# Shaping a nanobody against an anti-sigma F factor antagonist

Our target is the anti-sigma F factor antagonist from Clostridiaceae: MYLKFSKKDNTIIVMMSGELDHHSAENVRIKIDNKIDEFGSKNLIFDFSDVNFMDSSGIGIILGRYKKINEYGGKVAIVNLKPHIKRVFELGGLFKIIKEYESVEEAISNF

Here is the starting nanobody, numbered sequentially along its chain: QVQLQESGGGLVQAGGSLRLSCAASERLPSNSLLGWYRQAPGKEREFVATIFYGGITGYADSVKGRFTISRDNAKNTVYLQMNSLKPEDTAVYYCAAFLFEGDQLYEYWGQGTQVTVSS

Every structure and outcome I describe is a model's prediction, not an experimental measurement.

## 1. F100G

We set F100G, in the nanobody's CDR3, against the starting design, our first baseline, and its predicted binding is inferior. Glycine removes an aromatic side chain and loosens the backbone. But neither design is placed reliably on the target, so contacts cannot explain the difference. We keep phenylalanine.

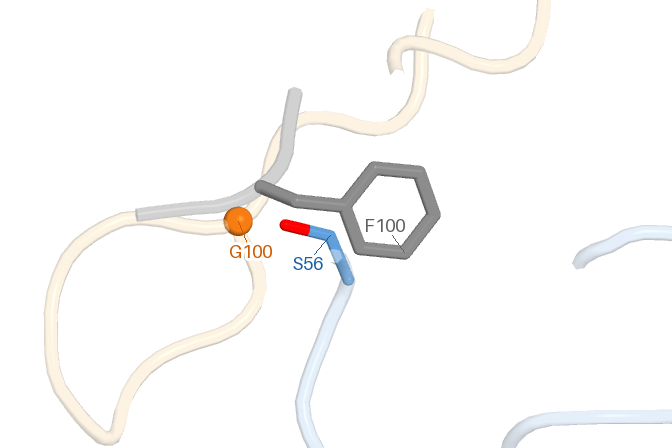
F100G near target S56, with the old binder overlaid on the new pose, the old side chain in gray, the new residue in orange and the target residue in blue. These views use one predicted model apiece and draw its polar contacts as dashes; the text goes by what most predictions agree on, which may be fewer bonds.

## 2. I56P

We would expect I56P, in CDR2, to bind more weakly than the baseline. Proline restricts the backbone and may distort this loop, but again, neither complex is certain enough for us to read its contacts. Isoleucine stays.

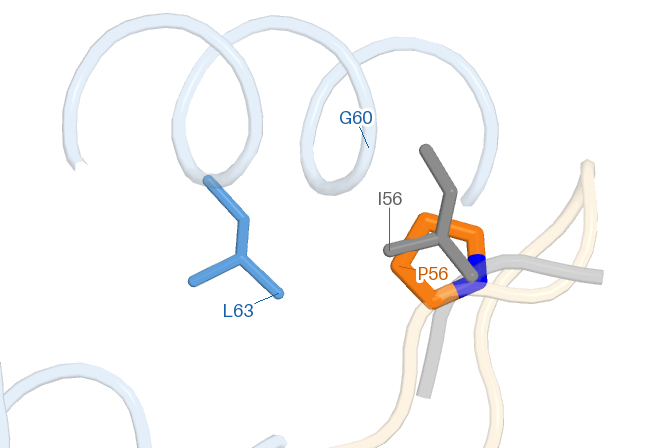
I56P beside target G60 and L63.

## 3. D103R

The model suggests that D103R, in CDR3, leaves affinity higher than before. With aspartate, the binding geometry is uncertain. With arginine, we have a defined complex, in which the new side chain forms a salt bridge with target E19 and rests against target F53.

Arginine plausibly suits this spot because it offers both a positive tip for the acid and a long stem for the aromatic ring. This variant becomes our baseline.

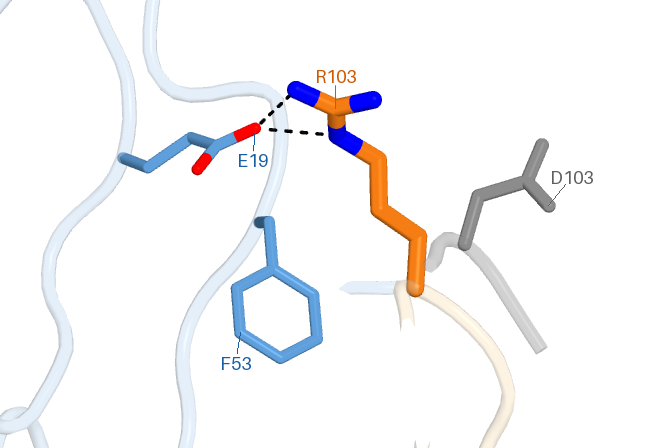
D103R with target E19 and F53.

## 4. R103E

As for R103E, at the same position, the nanobody is predicted to bind far worse. We give up arginine's contacts with target E19 and F53, and the model no longer settles on a placement. Both acids now rank below arginine, which fits the idea that negative charge is unwelcome beside target E19. We keep arginine.

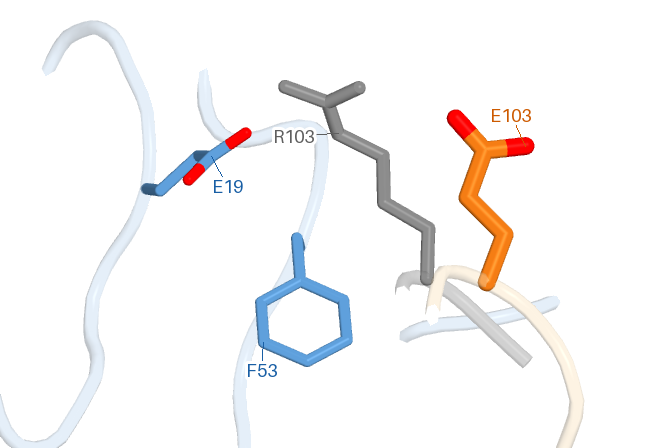
R103E alongside target E19 and F53.

## 5. L33I

My reading of the prediction is that L33I, in CDR1, leaves binding about unchanged. Both isomers lie against target S56 and I59, so either hydrophobic shape seems adequate. Nearby, binder N31 loses its backbone hydrogen bond with target S56, at no evident net cost. The baseline retains leucine.

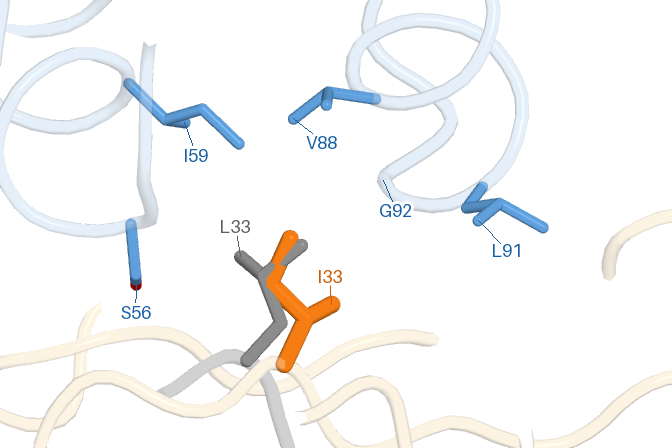
L33I among target S56, I59, V88, L91 and G92.

## 6. R103W

Back in CDR3, the computed affinity of R103W comes out behind the baseline. Tryptophan could in principle take over arginine's contact with target F53, but it cannot form the salt bridge with target E19, and the complex becomes uncertain. I infer that bulk alone is no substitute for positive charge. Arginine stays.

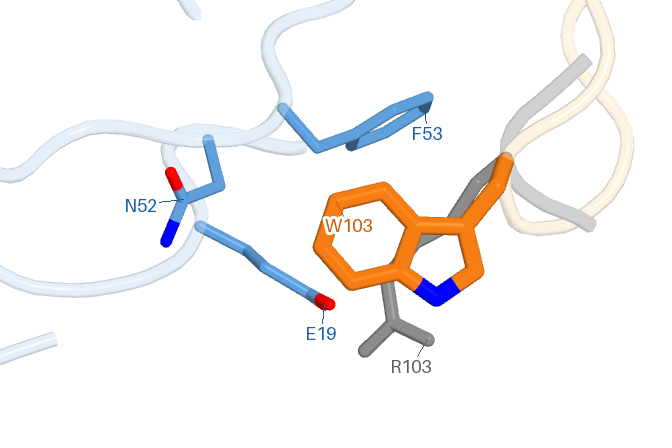
R103W near target E19, N52 and F53.

## 7. F100Q

We compare F100Q, also in CDR3, with the baseline and find its modelled binding inferior. Now we can see what phenylalanine does: it nestles against target F53, D55 and V88. With polar glutamine, there is no dependable complex to inspect. Both glutamine and glycine probably lack the broad nonpolar face that suits this patch, and we keep phenylalanine.

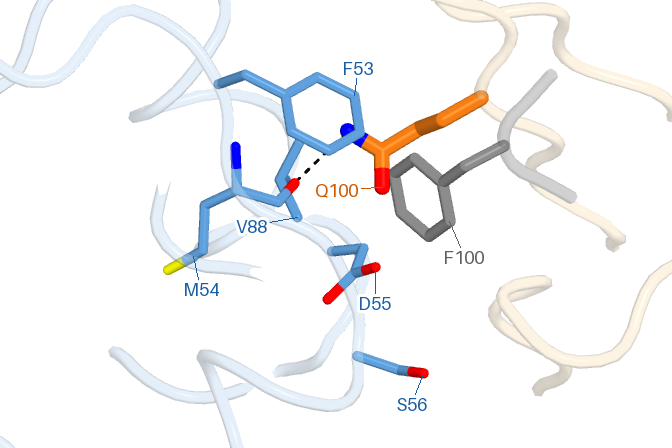
F100Q with target F53, M54, D55, S56 and V88.

## 8. F52K

One would expect F52K, in CDR2, to hold the target less tightly than the baseline does. Phenylalanine contacts target I59, L63, G92 and L94, whereas lysine meets only target G60. Next door, binder Y53 loses its backbone hydrogen bond to target S56 and its packing against target S56 and S57. A charge seems poorly suited to these largely hydrophobic surroundings. We leave this replacement behind.

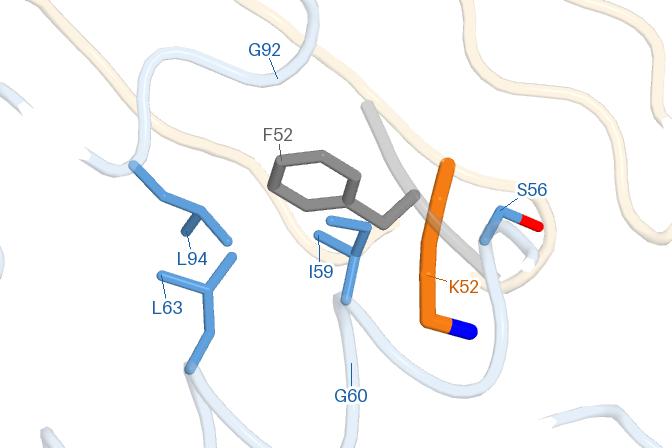
F52K among target S56, I59, G60, L63, G92 and L94.

## 9. G58I

The model suggests that G58I, in CDR2, leaves affinity far higher than before. Glycine makes no consistent contact, while isoleucine reaches target L63, G93, L94 and I97. Elsewhere, binder F100 adds a contact with target M54, and binder L33 trades target S56 and I59 for G92.

Why such a large effect? Most likely, a branched hydrocarbon side chain covers a hydrophobic patch that glycine leaves open. We carry G58I forward together with D103R.

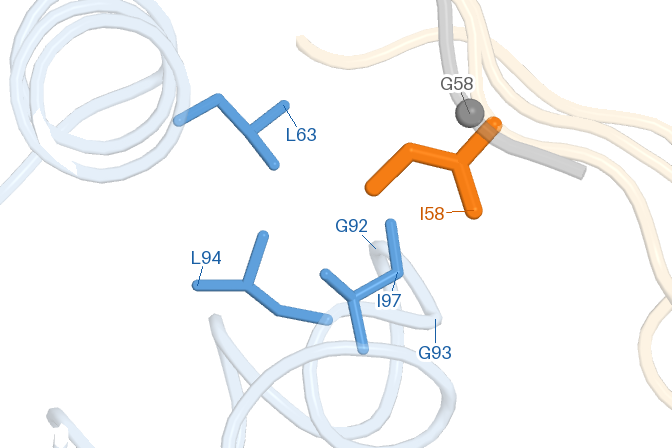
G58I with target L63, G92, G93, L94 and I97.

## 10. Y53M

With Y53M, also in CDR2, the nanobody is predicted to bind about as well as before. Tyrosine sits against target S56 and S57, with a backbone hydrogen bond to the former. Methionine only grazes those serines, and binder I58 loses touch with target I97. These contacts appear dispensable in this setting, but with nothing gained, tyrosine stays.

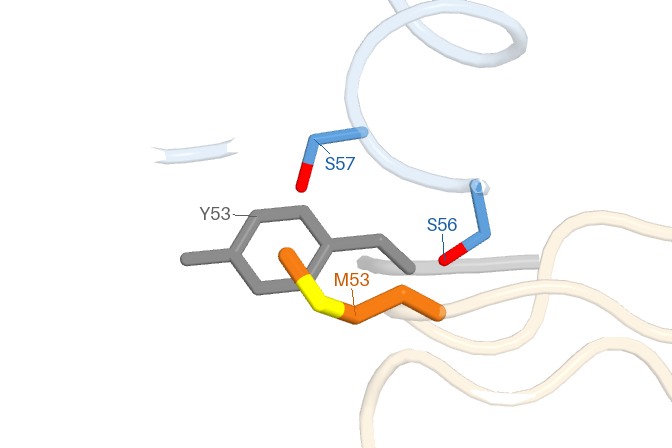
Y53M beside target S56 and S57.

## 11. T50H

Going by the model, I expect T50H, in CDR2, to weaken binding greatly. Threonine fits against target G92 and hydrogen-bonds to its backbone. Histidine bonds to the backbone of target L91 instead, touching both residues.

The neighbours rearrange too. Binder L33 moves from target G92 to S56, and binder L105 gains target L91, while binder F47 loses target G92 and binder I58 loses target G93. I suspect the ring is too large for this close approach to the target's backbone. We keep threonine.

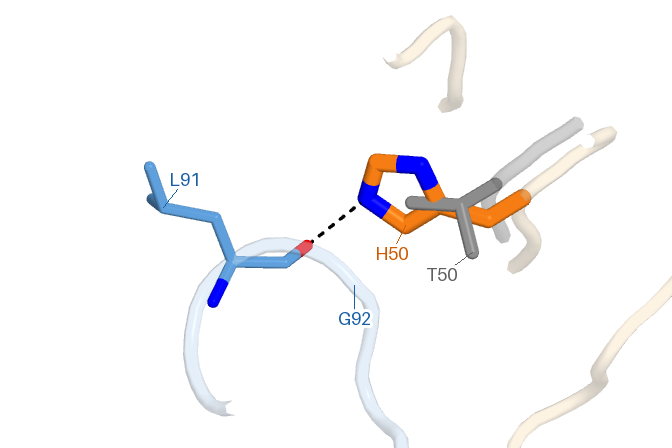
T50H next to target L91 and G92.

## 12. T50W

At the same position, the predicted affinity of T50W comes out far behind the baseline. Tryptophan spreads across target I59, L91 and G92 but lacks threonine's hydrogen bond. Binder L33 again shifts from target G92 to S56, binder F52 loses target G92, and binder Y53 loses its backbone bond to target S56.

Both large rings reach more of the target than threonine does, yet both probably crowd the site. Threonine stays.

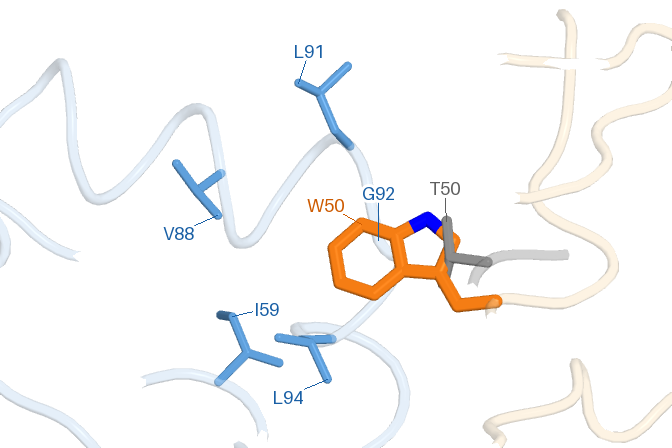
T50W among target I59, V88, L91, G92 and L94.

## 13. F52T

We set F52T, in CDR2, against the baseline, and its computed binding is superior. Phenylalanine lies against target I59, L63 and G92, while threonine merely brushes target S56. Binder L33 exchanges target G92 for I59, and binder Y53 loses its packing and backbone hydrogen bond with target S56.

These contacts, mostly losses, don't explain the gain. Perhaps a small, neutral residue lets the neighbours settle in a way that long, charged lysine does not, though the lysine variant also lacks G58I. F52T joins the baseline.

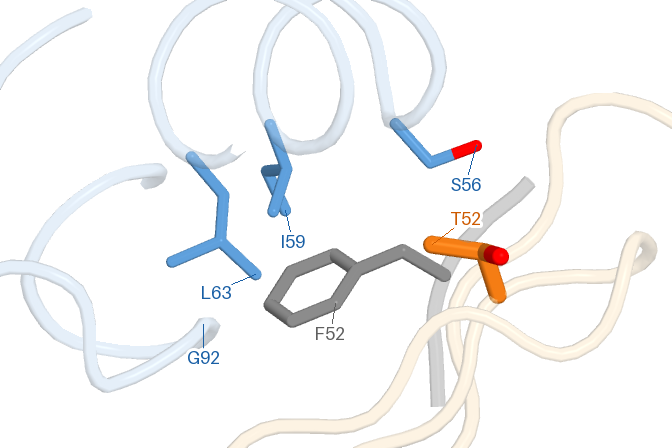
F52T with target S56, I59, L63 and G92.

## 14. F100E

As for F100E, in CDR3, the nanobody ends up binding far worse in the model. Phenylalanine now covers target F53, M54, D55, S56 and V88, of which glutamate retains only F53 and D55. Binder L105 picks up target V88, but binder R103 stops packing against target E19.

Like glycine and glutamine, glutamate removes the aromatic face, and its charge may also be repelled by target D55. We keep phenylalanine.

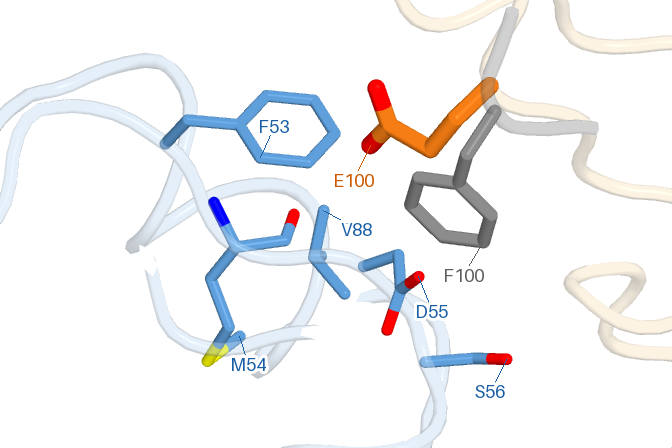
F100E beside target F53, M54, D55, S56 and V88.

## 15. I56L

My expectation from the model is that I56L, in CDR2, leaves binding essentially unchanged. Isoleucine touches target G60 and L63, while leucine keeps only the former, and binder I58 loses target I97. The position seems to tolerate a similar hydrophobic side chain more readily than proline. The baseline stays as it is.

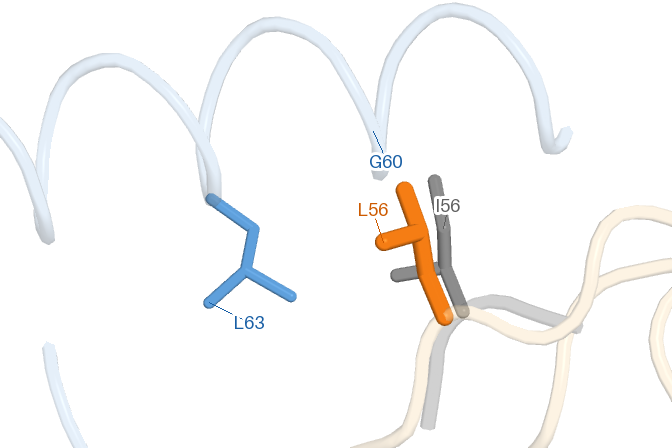
I56L near target G60 and L63.

## 16. F98Y

The modelled affinity of F98Y, in CDR3, comes out behind the baseline. Both rings rest on target L91, so the contacts offer no explanation. The added hydroxyl may be costly to bury without a partner, but that is conjecture. We retain phenylalanine.

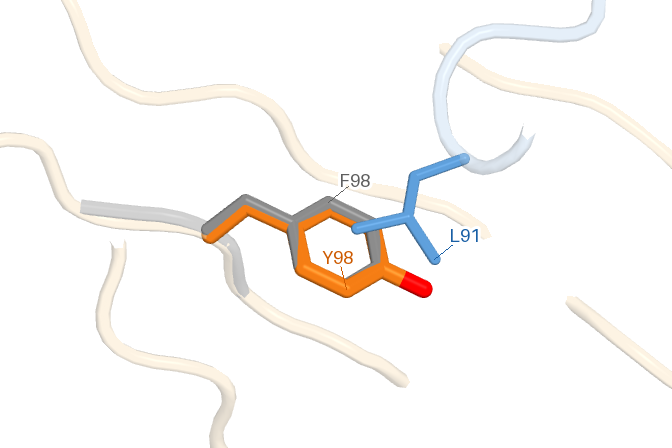
F98Y next to target L91.

## What the target wants from a binder

Our best design carries D103R, G58I and F52T. It has a confidently modelled interface and is predicted to bind far better than the starting nanobody.

Here is its sequence: QVQLQESGGGLVQAGGSLRLSCAASERLPSNSLLGWYRQAPGKEREFVATITYGGITIYADSVKGRFTISRDNAKNTVYLQMNSLKPEDTAVYYCAAFLFEGRQLYEYWGQGTQVTVSS

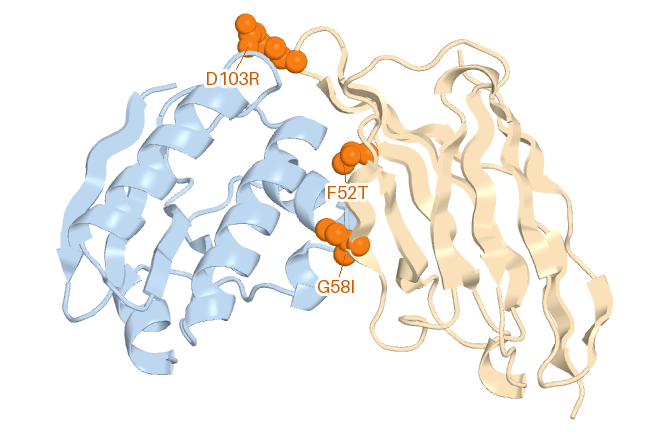
The whole final complex, with the target in pale blue, the binder in pale orange and the side chains from F52T, G58I and D103R as orange spheres.

So what do the predictions favor? First, they favor hydrophobic cover: binder I58 on the patch around target L63 and L94, binder F100 against target F53, M54 and V88, and binder F98 on target L91. Isoleucine and leucine do about equally well at binder positions 33 and 56.

Second, they favor complementary charge, with binder R103 facing target E19. The final model also pairs binder E107 with target R87, and shows hydrogen bonds from binder N31 to target D55 and from binder Y37 to the backbone of target L91, although no variant replaces those residues.

Third, they favor small, neutral side chains in parts of CDR2: threonine at 50, bonding to the backbone of target G92, and threonine at 52.

On the binder, the predictions argue against acids or tryptophan at 103, glycine or polar residues at 100, large rings at 50, lysine at 52, proline at 56 and tyrosine at 98. They favor adding bulk where a hydrophobic patch lies open, and staying small where the target's backbone comes close.